Client: My target is a MoaD/ThiS family protein from an unclassified Candidatus Bathyarchaeota archaeon.

Its sequence: MDGVRVKVRFYARLRELIGVEELVLELDDSDFSFLIDKLREVLGRKAEYIFADDLAPRHGLLFSVNDRLIHPSRLKSLELKDRDIVDIMPPPSGG

My starting minibinder, 83 residues long: MSEREKRELRAEKRALKRFKREARRFAREHGLEKELDEIMRENGVDPDKPIEDFNSEEIQGMGRVYDRVYEMMDEAAEEEAAQ

Modelled complex:
Amino acid sequence: MDGVRVKVRFYARLRELIGVEELVLELDDSDFSFLIDKLREVLGRKAEYIFADDLAPRHGLLFSVNDRLIHPSRLKSLELKDRDIVDIMPPPSGG
Amino acid sequence: MSEREKRELRAEKRALKRFKREARRFAREHGLEKELDEIMRENGVDPDKPIEDFNSEEIQGMGRVYDRVYEMMDEAAEEEAAQ
């Protein structure tokens, strides 16, 4: 099976809202949409803190993969590699 | 300050340290380091001050820096696509 295993880490207020610091997820394929689907599956309604109903990232969230910031417009076309680390950082001061 | 509030502040500063490091990497890769430092200063943030020492106003200033970095990334992506 050619699944992709990724680690997703949550920071600051987002970490508190989600309730965990990190998740290790096994995806069915490498496209970023599979990460979205898996997060919604694992987190249930808490995934709404990260993605809107149209699956766009919530305003103000920054994503990085392996310590490199990813422009939100590039997320839909992003291919994840096995053992990638995805960090999700909310804006500071609860803004 | 309650212990919960102290934990939240430490967590926020930890996230800000990561953000600053990654924003500086982005800026370096695009020749925008001076621009990033200027954005920080415009928002009341000394680029050389350790985040551990930030007060509430400096943390709020980093929120505005965060928005400006998002804009910088938009501009860089547009330039790359126009090549």

What site does it cover?

Consultant: Binder helices 1 and 3 lie across target strand residues Y11, L62 and M89. Around these are the target's D67 to H71 loop and its proline-rich tail, from P90 onward. The structures, and the binding verdicts drawn from them, are computed rather than measured. Each step edits the template, meaning the best design so far. Residues are the binder's unless I assign them to the target.

Client: Should I expect M62I+Y70K to boost binding?

Consultant: No, expect a decline. On helix 3, M62 only grazes target P92, and I62 finds no steady partner. Y70 rests against target L62 and P72, whereas K70 keeps only target L62. A charge probably suits this nonpolar patch poorly, though the two edits are not separated.

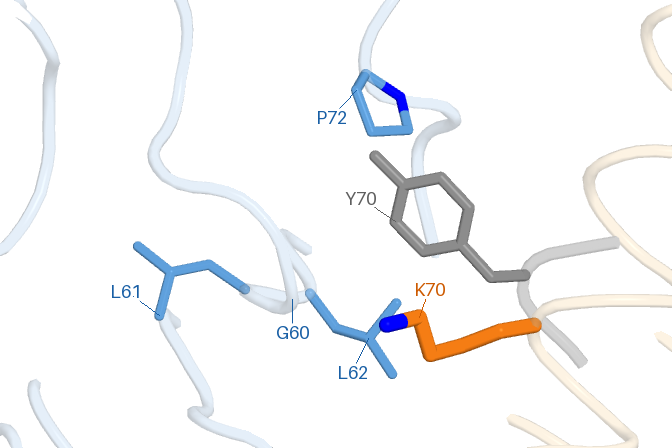
Y70K beside target G60, L61, L62 and P72, with the old side chain gray, the new one orange and target residues blue. Here and below, any dashes link polar atoms that lie close in one sampled model; the text counts only contacts that most of the models share.

Client: Does R18D+Y66I leave affinity intact?

Consultant: No, predicted affinity drops, and the binder shifts. D18, on helix 1, loses arginine's salt bridges to target D67 and D87 and its hold on target Y11. Y66 hydrogen-bonds to the target backbone at G60, L62 and M89 and lies against the tail prolines. Isoleucine, lacking both ring and hydroxyl, keeps only packing with target L62. Either loss could matter.

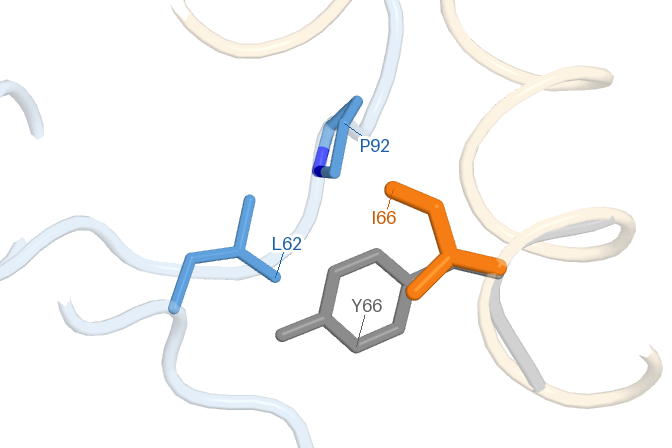
Y66I near target L62 and P92, with the old binder laid onto the new pose.

Client: What's the binding verdict on E12L+Y66I?

Consultant: Unfavorable: weaker predicted binding, in a different pose. E12 touches target P92 and hydrogen-bonds to the backbone of target S93, while L12 meets target M89 instead. I66 merely brushes target L69 and H71. Losing bonds to the target backbone at both positions may be what lets the binder move.

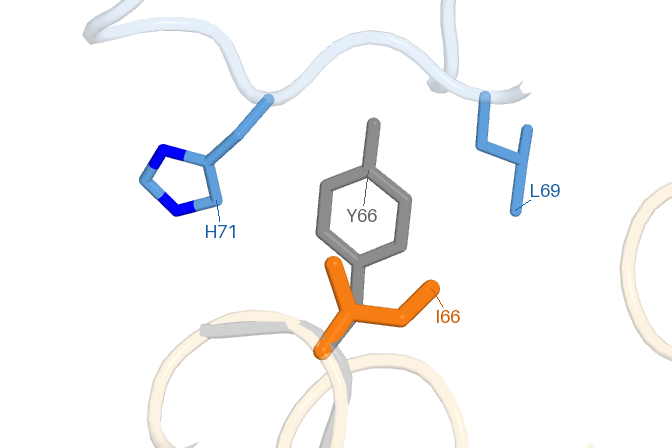
Y66I near target L69 and H71, with the old binder laid onto the new pose.

Client: Does R25P+A77G bind more tightly or more loosely than the template?

Consultant: Far more loosely, by prediction, with no reliable placement. R25 lies against target R68 and bonds to the backbone of target D67, while A77 hardly reaches the target. Proline and glycine both tend to destabilize helices, so the fold itself may suffer.

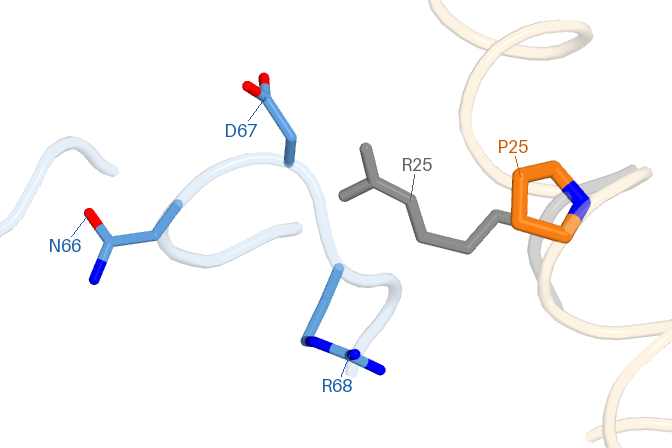
R25P laid onto the template's pose, near target N66, D67 and R68.

Client: Which direction does binding move with R21Y?

Consultant: Upward in the prediction, so R21Y joins the template. On helix 1, R21 scarcely meets target D67, whereas Y21 packs against it, and R25's backbone partner switches from target D67 to N66. The ring plausibly gives this loop a broader, steadier surface than flexible arginine does.

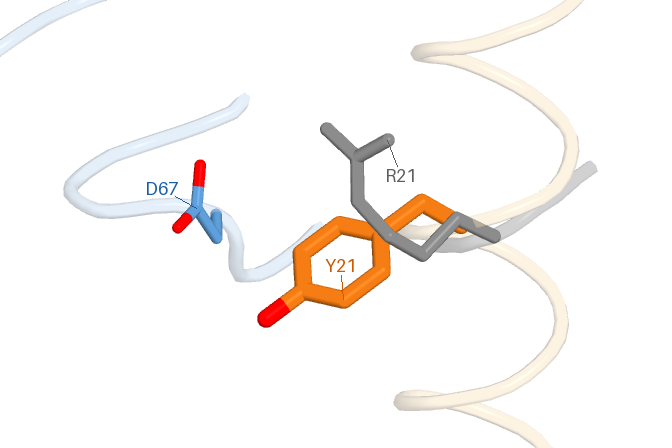
R21Y beside target D67.

Client: Explain what E12Q+Y70E does to binding.

Consultant: It severely impairs predicted binding, leaving no trustworthy pose. In the template, E12 holds target P92 and S93, and Y70 covers target L62 and P72. Glutamine can still hydrogen-bond, so I suspect the charge at position 70, as with lysine earlier.

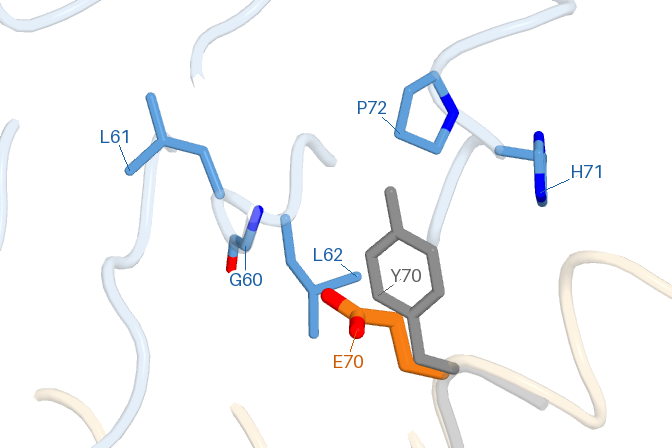
Y70E laid onto the template's pose, near target L62, H71 and P72.

Client: Should I expect E8L+F26D to boost binding?

Consultant: No, expect a steep decline, with no dependable pose. E8L removes a negative charge near target E16, which seems helpful in principle. But farther along helix 1, F26D puts a carboxylate where a ring skims target L69, and might also disturb the binder's own packing.

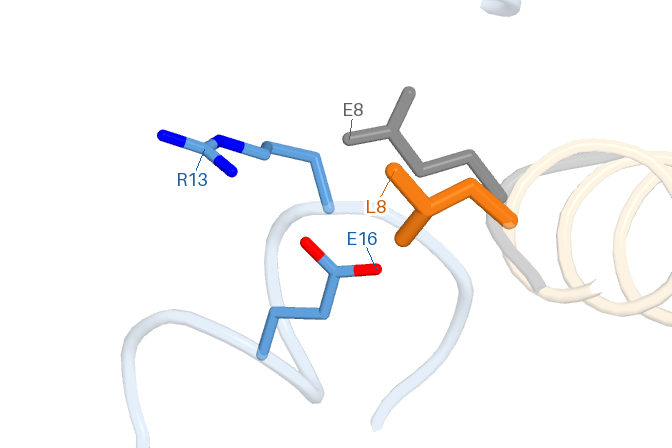
E8L laid onto the template's pose, near target R13 and E16.

Client: Does F19H leave affinity intact?

Consultant: No, predicted affinity drops sharply, and the binder's position becomes uncertain. F19 sits against target L62. Histidine is smaller and more polar, so this lone edit suggests that the spot needs a nonpolar side chain.

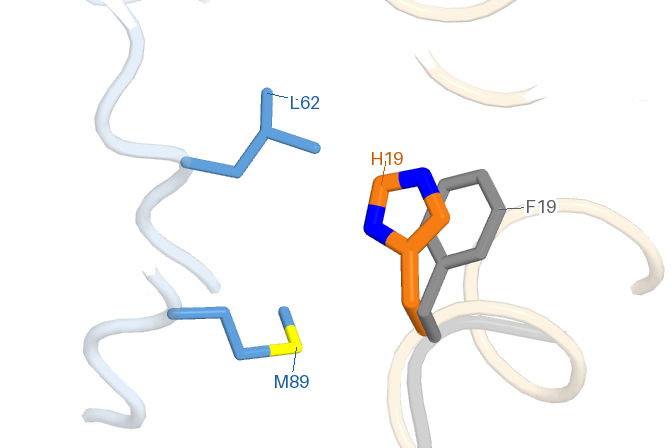
F19H laid onto the template's pose, near target L62 and M89.

Client: What's the verdict on F19Y+E29L?

Consultant: Unfavorable: much weaker predicted binding, without a credible pose. Tyrosine adds a hydroxyl to the ring that meets target L62, and leucine cannot keep E29's salt bridge to target R68. Unwelcome polarity at position 19 would fit the histidine result, but the bridge may matter too.

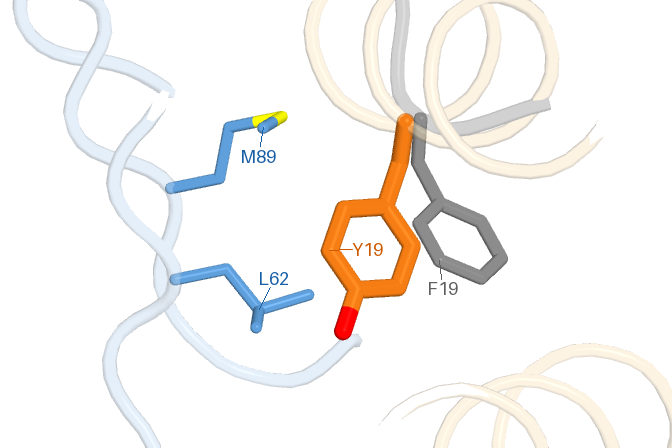
F19Y laid onto the template's pose, near target L62 and M89.

Client: Is binding tighter or looser with E22K+V69Y?

Consultant: Much looser, as modelled, and no pose is convincing. E22 hydrogen-bonds to target S64 close to the acidic target residues D67 and D87, so lysine looks reasonable by charge alone. V69 only skims target L69. Both replacements are longer and may crowd the interface, but the contacts do not settle the cause.

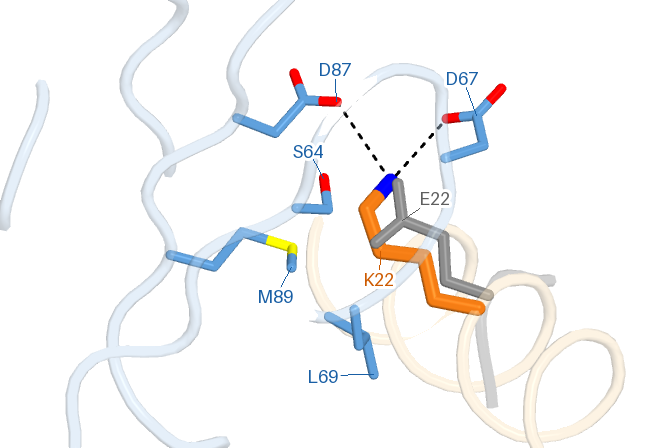
E22K among target S64, D67, L69, D87 and M89.

Client: Which direction does binding move with F26L+M73I?

Consultant: Steeply downward in the prediction, with no reliable pose. F26 just reaches target L69, while M73 spreads from helix 3 across target L62, L69, I70 and H71. Both replacements stay nonpolar, so shape is the likelier problem: branched isoleucine may not follow that surface as flexible methionine does, or leucine may underfill the ring's space.

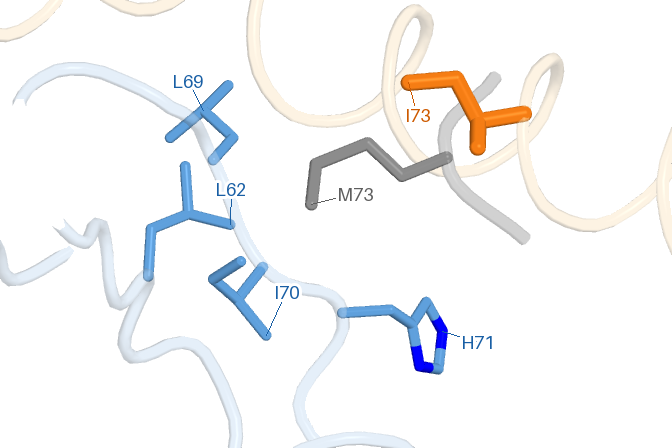
M73I laid onto the template's pose, near target L62, L69, I70 and H71.

Client: Explain what E12Q+E22V does to binding.

Consultant: It greatly enhances predicted binding, and both edits enter the template. V22 gives up the bond to target S64 but nestles against target D67, L69 and M89. Q12 keeps only the backbone bond to target S93. Elsewhere, F26 settles onto target L69 and Y70 bonds to the backbone of target L61, although R18 loses its hydrogen bond to target Y11 and its bridge to target D87. Removing an acid from beside two target acids is a likely benefit, but this step does not isolate it.

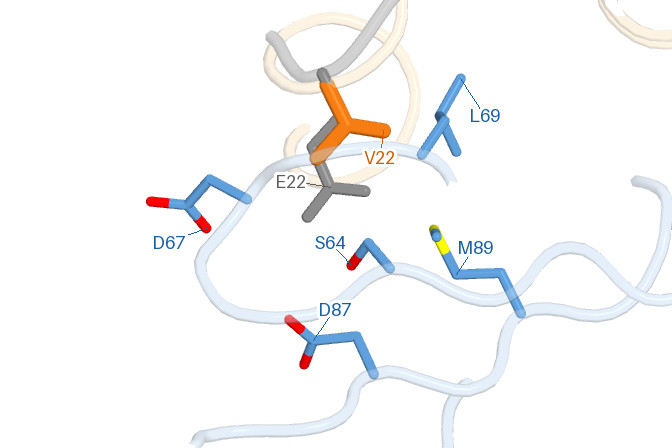
E22V among target S64, D67, L69, D87 and M89.

Client: Should I expect A11N+D74P to boost binding?

Consultant: No, expect a decline. A11 grazes target A12, while N11 gains a hydrogen bond to target E16. P74, however, loses aspartate's bond to target H71, and neighboring contacts rearrange. Proline may distort helix 3 enough to outweigh the new bond.

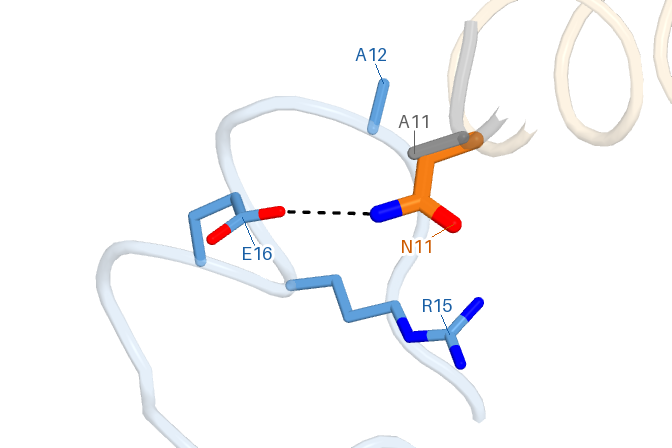
A11N near target A12, R15 and E16.

Client: Does V22E+Y66I leave affinity intact?

Consultant: No, predicted affinity falls heavily, and the placement is uncertain. V22E returns an acid to where valine meets target D67, L69 and M89. Y66I again removes the side chain that bonds to the target backbone and covers the tail prolines. Both plausibly cost something.

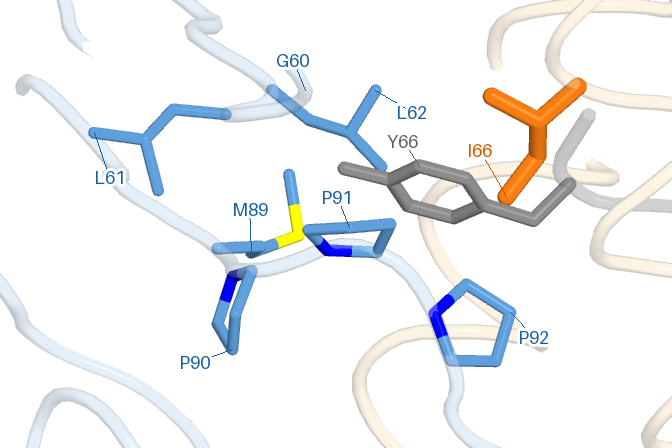
Y66I near target G60, L62, M89 and P90 to P92.

Client: What's the binding verdict on V22Y+D74H?

Consultant: Unfavorable: far weaker predicted binding. Y22 keeps valine's partners and adds hydrogen bonds to target D67 and D87, while H74 touches target H71 without aspartate's hydrogen bond. F26 leaves target L69, and R25 and Y70 lose their bonds to the target backbone. The bulky ring may push its neighbors away, though the lost bond at position 74 could also contribute.

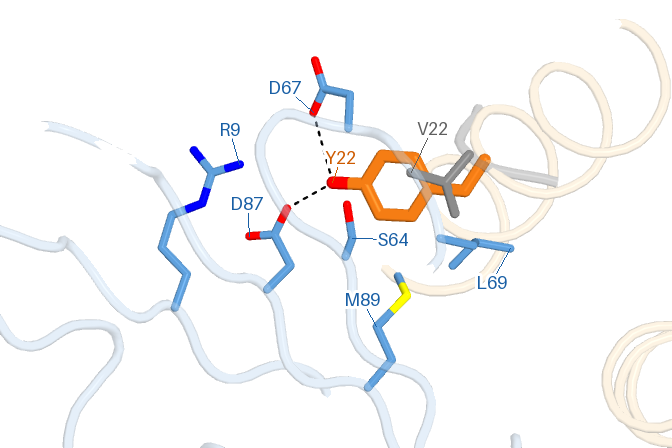
V22Y among target S64, D67, L69, D87 and M89.

Client: Does A15L+Y70M bind more tightly or more loosely than the template?

Consultant: More tightly, by prediction, so both edits are carried forward. A15 meets only target Y11, whereas L15 also reaches target A12, M89, P90 and P92, and Q12 now rests against the tail. M70 retains target G60 and L62 but gives up target P72 and the bond to target L61. Leucine filling nonpolar space between strand and tail is a plausible reason, but the edits' shares are unknown.

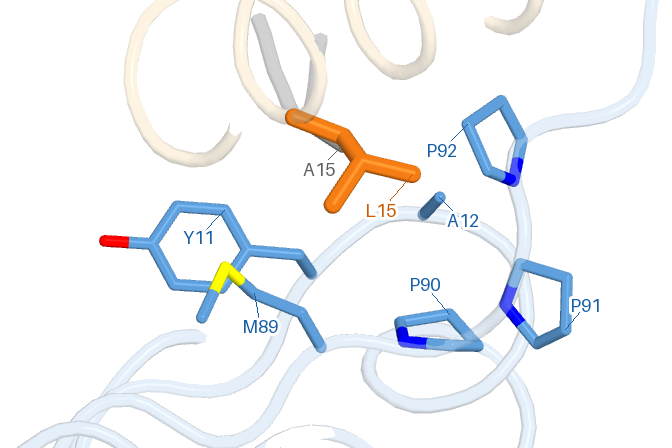
A15L among target Y11, A12, M89 and P90 to P92.

Client: Which direction does binding move with L16H+E80H?

Consultant: Downward, as modelled. H16 touches target P92 as leucine does, but Q12 lets go of target S93 and L15 of target P90. H80 loses glutamate's salt bridge to target R74 and finds no lasting partner. A looser hold on the tail, the missing bridge, or both could explain it.

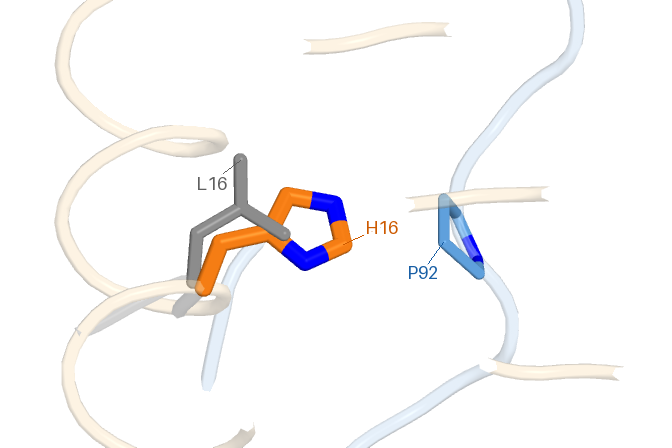
L16H beside target P92.

Client: Which design comes out best overall?

Consultant: The one carrying E12Q+A15L+R21Y+E22V+Y70M. It is predicted to bind far better than the starting design, with a confidently modelled interface.

Its sequence: MSEREKRELRAQKRLLKRFKYVARRFAREHGLEKELDEIMRENGVDPDKPIEDFNSEEIQGMGRVYDRVMEMMDEAAEEEAAQ

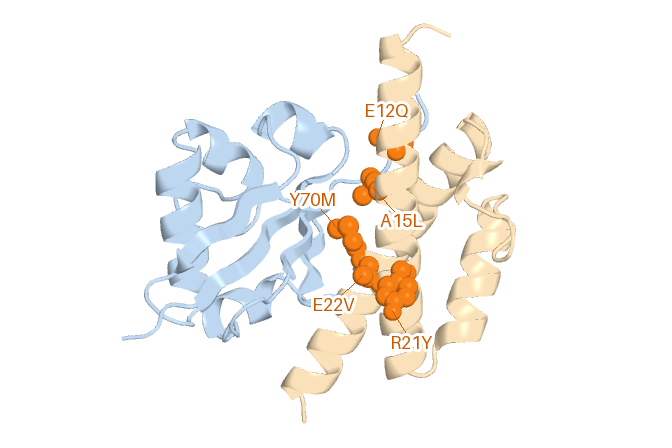
The final complex, with the target pale blue, the binder pale orange and side chains that differ from the start as orange spheres.

Client: What does this target want from a binder?

Consultant: The predictions favor a closely fitted nonpolar center over target Y11, L62, L69 and M89. That means leucine at 15, phenylalanine at 19 and 26, compact valine at 22, and methionine at 73. Position 70 accepts methionine or tyrosine, and leucine at 16 covers target P92.

Around that center, they favor Y21 against target D67, Y66 bonding to the target backbone beside the tail prolines, and a hydrogen-bonding residue such as glutamine at 12. The best design also keeps R18, E29 and E80 bridged to target D67, R68 and R74 respectively, and D74 bonded to target H71.

They disfavor polarity at 19, charge at 22, 26 or 70, a bulky ring at 22, isoleucine at 66 or 73, and proline within the helices. Only R21Y and F19H appear as lone edits, so the other preferences are inferences from paired edits and modelled contacts.